User: How does this 68-residue minibinder sit on its target, the anti-ECF sigma factor ChrR from Gammaproteobacteria?

Starting design: MREPRIRVRIEFEPNPKSKRGYLKNFMIVTIDDGIYEYTKTYEQVVYEEDGRENSVWELISSKRRRIR

Target: MLNMDFNQSVSISTHRQSWVTSPMPGVWRKPLAREDAEQGHATSIVRYDPGASFSSHGHPKGEEILVLQGVFSDQTGDYAAGTYFRNPEGFSHAPFSHEGCIILVKLHQFQPDDRAHLTVQTDTASWGGTESVLQRLDLHQHNDEQVFMLKSQADVELDLSNALKGLELFVIEGELFENQQLFSQGCWIRRPRAAHRYRLGPGTRVWIKVNHLS

Predicted structure:
Amino acid sequence: MLNMDFNQSVSISTHRQSWVTSPMPGVWRKPLAREDAEQGHATSIVRYDPGASFSSHGHPKGEEILVLQGVFSDQTGDYAAGTYFRNPEGFSHAPFSHEGCIILVKLHQFQPDDRAHLTVQTDTASWGGTESVLQRLDLHQHNDEQVFMLKSQADVELDLSNALKGLELFVIEGELFENQQLFSQGCWIRRPRAAHRYRLGPGTRVWIKVNHLS
Amino acid sequence: MREPRIRVRIEFEPNPKSKRGYLKNFMIVTIDDGIYEYTKTYEQVVYEEDGRENSVWELISSKRRRIR
Repeated sequence: MLNMDFNQSVSISTHRQSWVTSPMPGVWRKPLAREDAEQGHATSIVRYDPGASFSSHGHPKGEEILVLQGVFSDQTGDYAAGTYFRNPEGFSHAPFSHEGCIILVKLHQFQPDDRAHLTVQTDTASWGGTESVLQRLDLHQHNDEQVFMLKSQADVELDLSNALKGLELFVIEGELFENQQLFSQGCWIRRPRAAHRYRLGPGTRVWIKVNHLS
Repeated sequence: MREPRIRVRIEFEPNPKSKRGYLKNFMIVTIDDGIYEYTKTYEQVVYEEDGRENSVWELISSKRRRIR
């Protein structure tokens, strides 16, 4: 069990974690939250070395992936950094990476009736808002659970107070402030609810999930 | 203040028209330059295209008010 008490606040700078082995050569992990069960809840940063692959598998409670660096591939195509996808129960793939990649992976945590199968290439998607200030891209929603990205071009105070049932953030690029504490690129943050003041620095891109923890 | 103060509030509310259970989402952007306060409100608009639900953010209100 790692960080599976959703009533506790957690912050991890993934740059300070060591890569640990996986069952497959050339595939490495930085665990963030996980159950001990093989088919249990897991959130991790995963690295594929060039030419690495993972065996064919499915995910009973689904899989979310955000490609952070490089190109992630499977039988359906090649997915560059900035691609987000959800694979539901019943979908199987054998992932690989010719040039190597790093991904954020969330396994086995779809809501009970959430069966979304989707791919969003965030580099070519239509972002809303004001380009010189703040833009938002919606990735997924199921009931009150939402997944979205924000990118800022200015110093922006951010009010997330409606995230009363969970807040999870990953800093893809730039700077996020919680109260006075800085979280830079590669920081993972989970809170039982949004109870703090948030601010984004210029040139910041952040992945956000809300209302998924209770 | 010399540098504008920018605040963004993200609001959710139930959307009874969404088949997938989407919330009605608003993004309220406030820019305070020390003389004027500009408030822009965006609403997420969900629409169907080629049998798929899509969304776009639409500016639905833009206001300016003198504060000094």

Advisor: The binder's first strand pairs with a target strand, with I6, V8 and I10 making backbone hydrogen bonds to the target's E157 and D159. The binder's V8 rests against a hydrophobic patch formed by target residues L134, V156 and L158. Its other strands meet a more polar surface, where N25 hydrogen-bonds to the target's Q146, M27 and W57 lie against its R136, and Q44 and W57 hydrogen-bond to its D138. All the structures and outcomes here are computed predictions, not laboratory measurements.

Each round makes one or more swaps in the parent, meaning the best design so far.

User: Could you help me understand how V8Y affects recognition of the target?

Advisor: Predicted recognition suffers. Valine fits against the target's L134, V156 and L158 in the middle of the strand pairing, whereas the tyrosine variant cannot be placed reliably. A large ring with a polar tip is probably too much for that space. The starting design remains the parent.

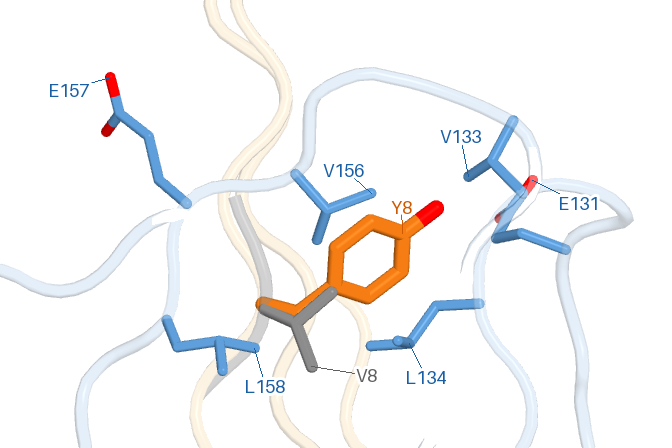
V8Y is shown with the old side chain in gray, the new one in orange and target residues, including L134, V156 and L158, in blue. Only one of the repeated predictions is pictured each time, with dashes for its possible hydrogen bonds; the text counts only contacts that most of the models share.

User: Might a variant with M27I and W57Y bind more poorly?

Advisor: No, it is predicted to bind far better, and it becomes the parent. I27 keeps methionine's contact with the target's R136 and adds T130. Tryptophan hydrogen-bonds only to the target's D138, while Y57 bonds to both R136 and D138, and the binder's S55 also gains a bond to D138. A hydroxyl that can both donate and accept plausibly suits this charged pair, though neither swap can be credited alone.

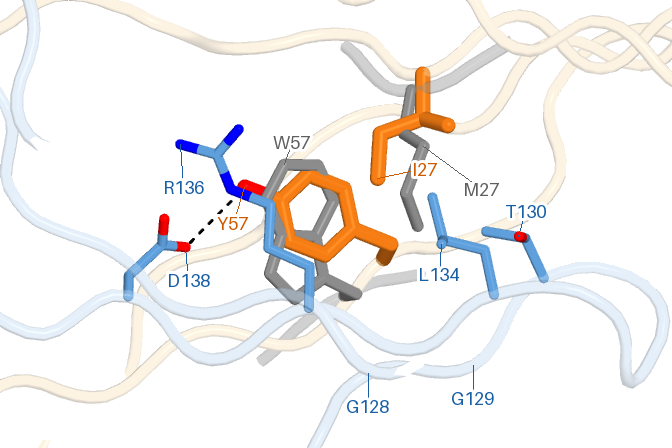
W57Y and M27I are shown with target residues G128, T130, R136 and D138.

User: Should R20E with N25Y be considered a gain-of-binding variant?

Advisor: No, a large loss of binding is predicted. In the parent, R20 only grazes the target's H142, and N25 hydrogen-bonds to its Q146. With both swapped, no dependable binding arrangement emerges, and this round alone cannot say which is responsible.

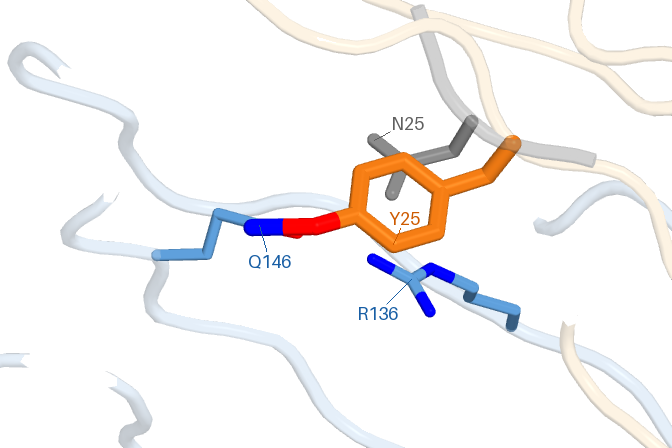
N25Y is shown beside target residues R136 and Q146.

User: Does binding survive R7K intact?

Advisor: Yes, predicted binding is about the same. Lysine lies against the target's E157 as arginine does, so either long, positive side chain seems to suit this acidic neighbour. The parent keeps R7.

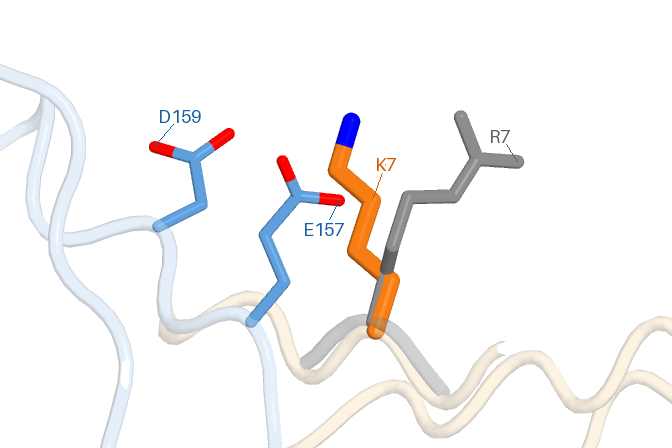
R7K is shown with target residues E157 and D159.

User: What does R5K do to recognition?

Advisor: Modelled recognition looks essentially unchanged. Arginine forms a salt bridge with the target's E157, while lysine makes no lasting contact, which suggests that the bridge contributes little. The swap is not carried forward.

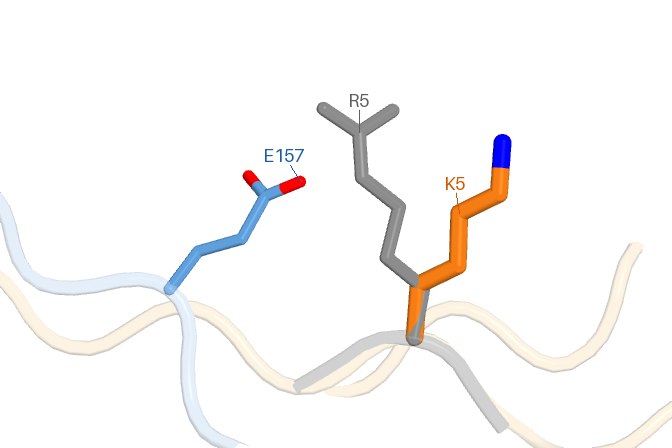
R5K is shown with the target's E157.

User: Would you expect poorer binding from R7K together with F12K?

Advisor: Yes, much poorer binding is expected. The parent's R7 and F12 rest on the target's E157 and N162 respectively, but the variant has no trustworthy placement. Since R7K alone is neutral, F12K is the likely cause, perhaps because a flexible, charged chain cannot replace the ring's packing.

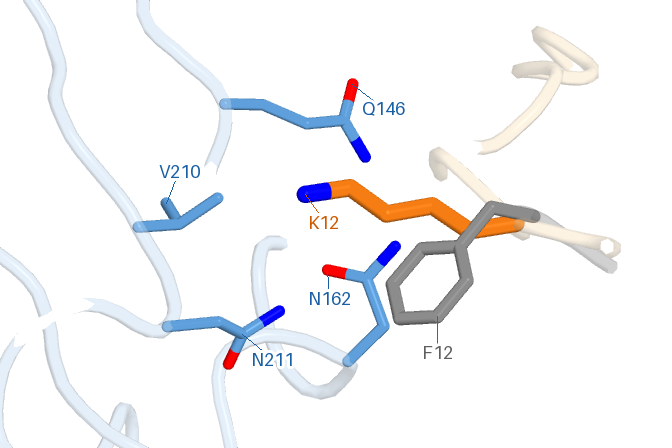
F12K is overlaid on the parent's pose, near target residues Q146, N162 and N211.

User: Does Y57N count as a gain in binding?

Advisor: No, computed binding falls sharply. Tyrosine packs against the target's R136 and D138 and hydrogen-bonds to both, and with asparagine the binder's position becomes uncertain. Asparagine can form hydrogen bonds too, but probably lacks the reach and flat surface needed here.

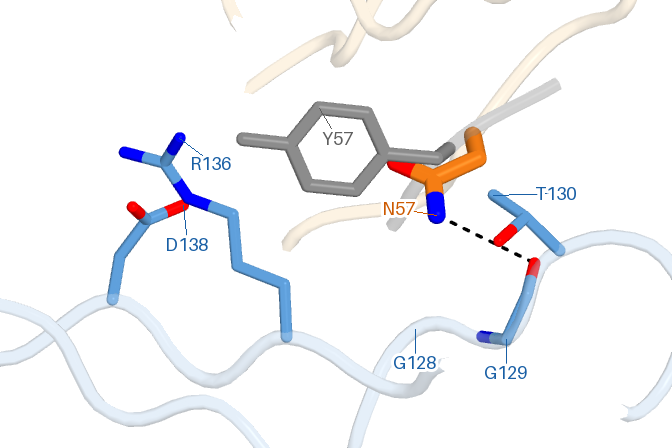
Y57N is shown with target residues G128, R136 and D138.

User: Does binding hold up with N25Y alone?

Advisor: No, it is predicted to weaken greatly. Asparagine hydrogen-bonds to the target's Q146, while the tyrosine variant finds no convincing fit, possibly because the ring crowds this polar spot. N25Y is therefore enough to account for the earlier loss alongside R20E.

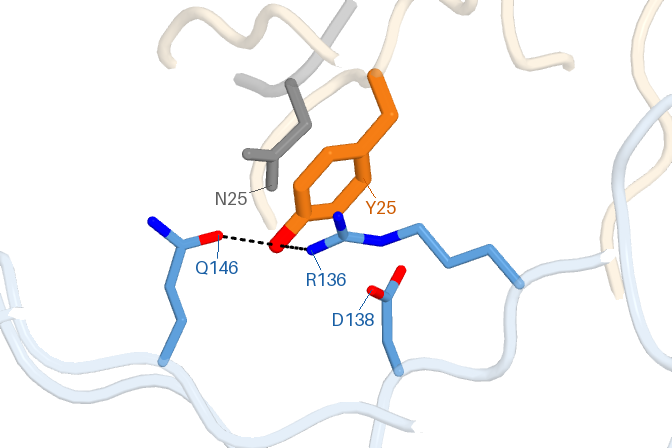
N25Y is shown among target residues R136, D138 and Q146.

User: I wonder how well the binder recognises the target with I6M.

Advisor: Predicted recognition suffers badly. Methionine keeps isoleucine's contact with the target's V133 and its backbone bond to E157, and even reaches A154. Elsewhere, the binder's Y22 gains the target's N143 while L23 stops packing against the target's Q141. These modest changes do not explain so large a drop.

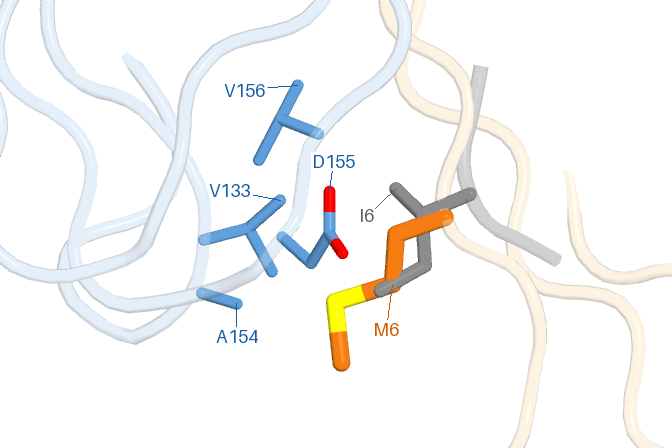
I6M is shown with target residues V133, A154 and V156.

User: Might L23Q bind the target more poorly?

Advisor: No, binding is expected to be similar. Leucine lies against the target's Q141 and D144, whereas glutamine holds Q141 through a backbone hydrogen bond, and the binder's F12 picks up the target's Q146. A hydrophobic side chain seems optional here, but the parent keeps L23.

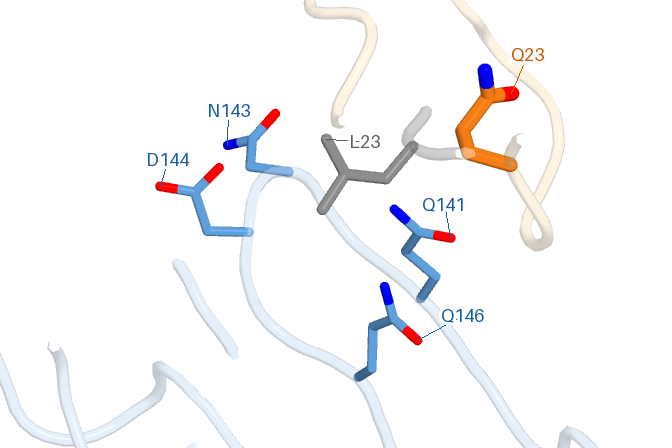
L23Q is shown with target residues Q141, D144 and Q146.

User: Is R20P a gain-of-binding swap?

Advisor: No, it is neutral in the prediction. Arginine brushes the target's H142 and proline brushes its N143, so this loop position appears peripheral. The parent still carries only M27I and W57Y.

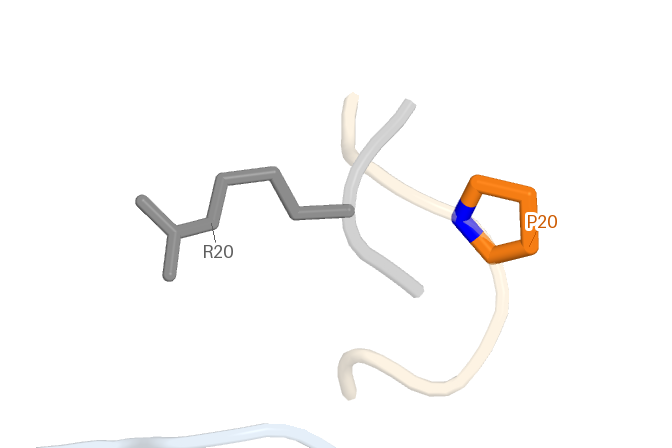
R20P is shown with the old binder laid onto the new pose and no target residue close enough to draw.

User: Does binding come through I10M intact?

Advisor: Yes, and it is predicted to improve, making this the new parent. Both residues make backbone hydrogen bonds to the target's D159 and N162. Isoleucine touches the target's F148, while methionine settles against L150, L158 and L160, and its longer, unbranched chain probably fits that leucine cluster better. The binder's N25 also gains a hydrogen bond to the target's R136.

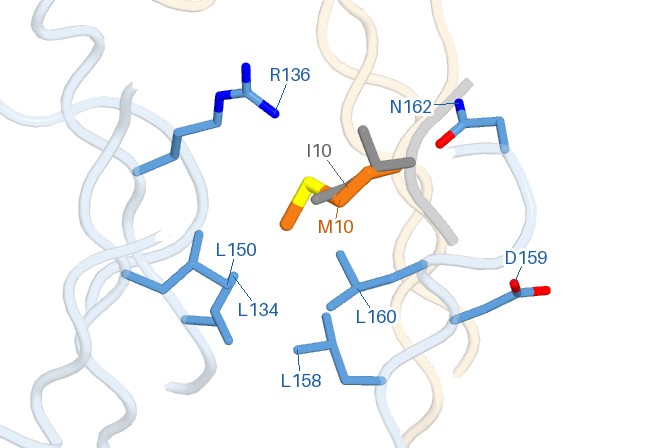
I10M is shown with target residues L150, L158, D159, L160 and N162.

User: Can you explain the effect of Q44D on recognition?

Advisor: Modelled recognition suffers. Glutamine hydrogen-bonds to the target's D138, but aspartate puts a negative charge beside it. Trading a hydrogen-bond donor for a like charge is the probable reason.

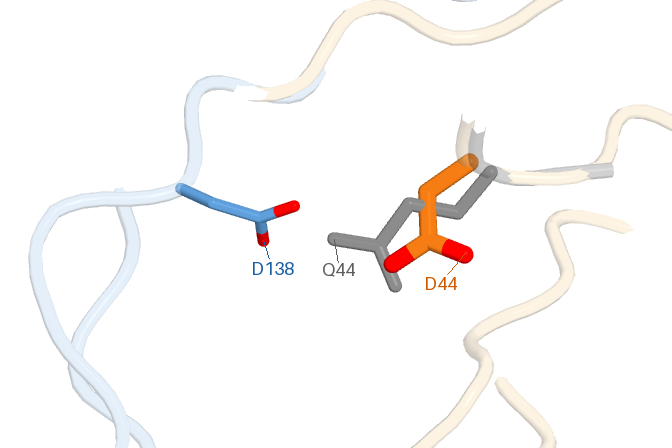
Q44D is shown beside the target's D138.

User: Might Q44Y be expected to bind more poorly than the parent?

Advisor: Yes, poorer binding is expected. Tyrosine leans on the target's D138 without making glutamine's hydrogen bond. The binder's N25 also loses its hold on the target's R136, and S55 its bond to D138. Taken with Q44D, this suggests that the position prefers a neutral donor of modest size.

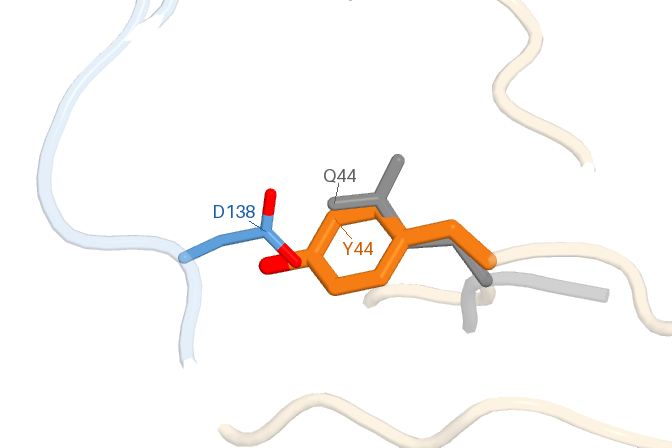
Q44Y is shown beside the target's D138.

User: Should N25Q be considered a gain in binding?

Advisor: No, it is predicted to lose binding. Asparagine now links the target's R136 and Q146, while glutamine keeps only Q146, and the binder's L23 loses its backbone bond to the target's Q141. One extra methylene seems to misplace the amide, and new packing elsewhere does not make up the loss.

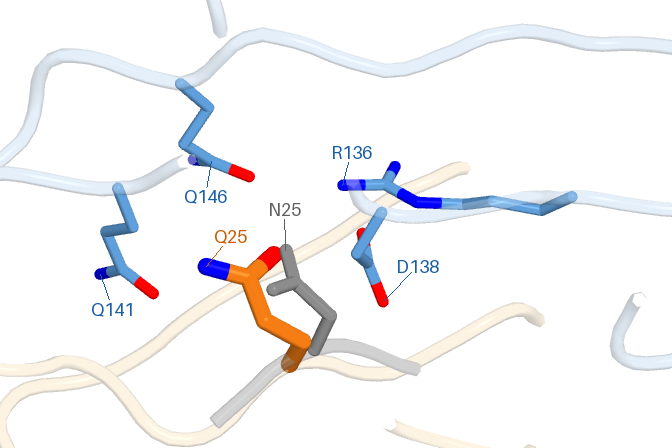
N25Q is shown with target residues R136, Q141 and Q146.

User: Does binding survive R5K combined with N25T?

Advisor: Not intact, as computed binding weakens. K5 gives up arginine's salt bridge with the target's E157, and T25 keeps the bond to the target's Q146 but loses R136. R5K alone is neutral in an earlier parent, so suspicion falls on threonine, which may be too short to link both partners.

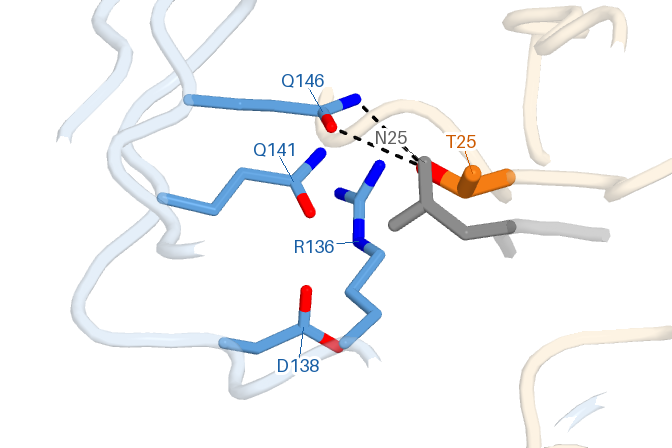
N25T is shown with target residues R136, Q141 and Q146.

User: How does Y57D affect recognition of the target?

Advisor: Predicted recognition suffers severely. Tyrosine touches the target's G128 and bonds to its R136 and D138, whereas the aspartate variant cannot be positioned with any certainty. Repulsion from D138 may contribute, but neutral asparagine also fares badly, so losing the ring is the likelier common cause.

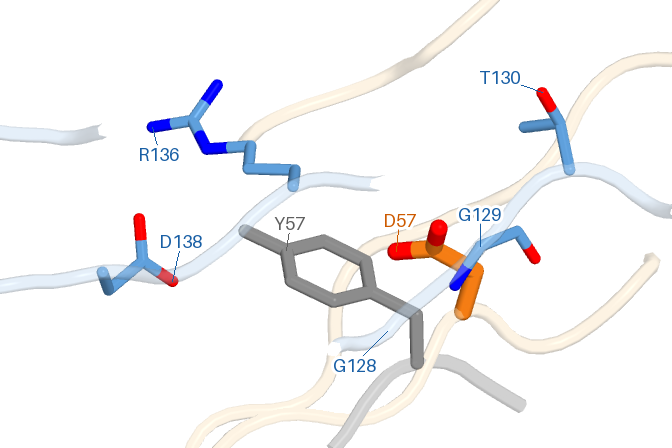
Y57D is shown with target residues G128, R136 and D138.

User: Would E53L be expected to weaken binding?

Advisor: No, it is predicted to bind better, and the swap is kept. Glutamate has no stable contact from this loop, while leucine lies against the target's D138, H140 and Q141. Nearby, the binder's S55 trades its earlier bond to D138 for a backbone bond with the target's G128 and packing against L137. Leucine plausibly helps both by adding contact surface and by removing a negative charge near D138.

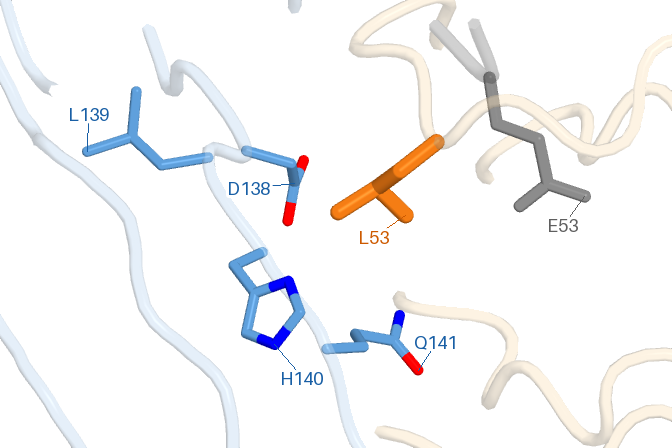
E53L is shown with target residues D138, L139, H140 and Q141.

User: Which design comes out best overall?

Advisor: The one carrying I10M, M27I, E53L and W57Y. It is predicted to bind far better than the starting design, and its interface is modelled with confidence.

Its sequence is: MREPRIRVRMEFEPNPKSKRGYLKNFIIVTIDDGIYEYTKTYEQVVYEEDGRLNSVYELISSKRRRIR

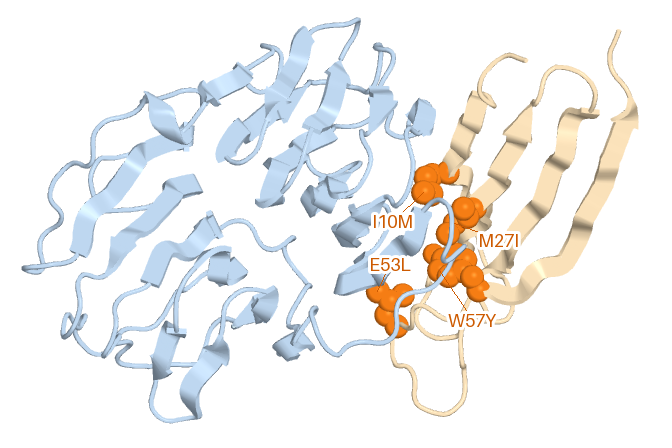
The whole final complex is shown with the target in pale blue, the binder in pale orange and the side chains that differ from the start as orange spheres.

User: What does this target want from a binder?

Advisor: The predictions favor a strand paired with the target's E157 and D159, bearing hydrophobic side chains of particular shapes. That means isoleucine at binder position 6, a compact valine at 8, methionine at 10 to reach the target's leucine cluster, and probably phenylalanine at 12.

On the polar surface, they favor well-placed, neutral hydrogen-bonding groups. Tyrosine at 57 spans the target's R136 and D138, asparagine at 25 links its R136 and Q146, and glutamine at 44 meets its D138. Leucine at 53 adds packing beside them, and isoleucine at 27 fits, though its own contribution is untested. Binder positions 5, 7, 20 and 23 each tolerate the single swap tried there.

The predictions argue against a bulky ring at 8, 25 or 44, methionine at 6, a longer or shorter side chain at 25, and probably lysine at 12. They also disfavor losing the ring at 57 or placing acidic side chains near the target's D138.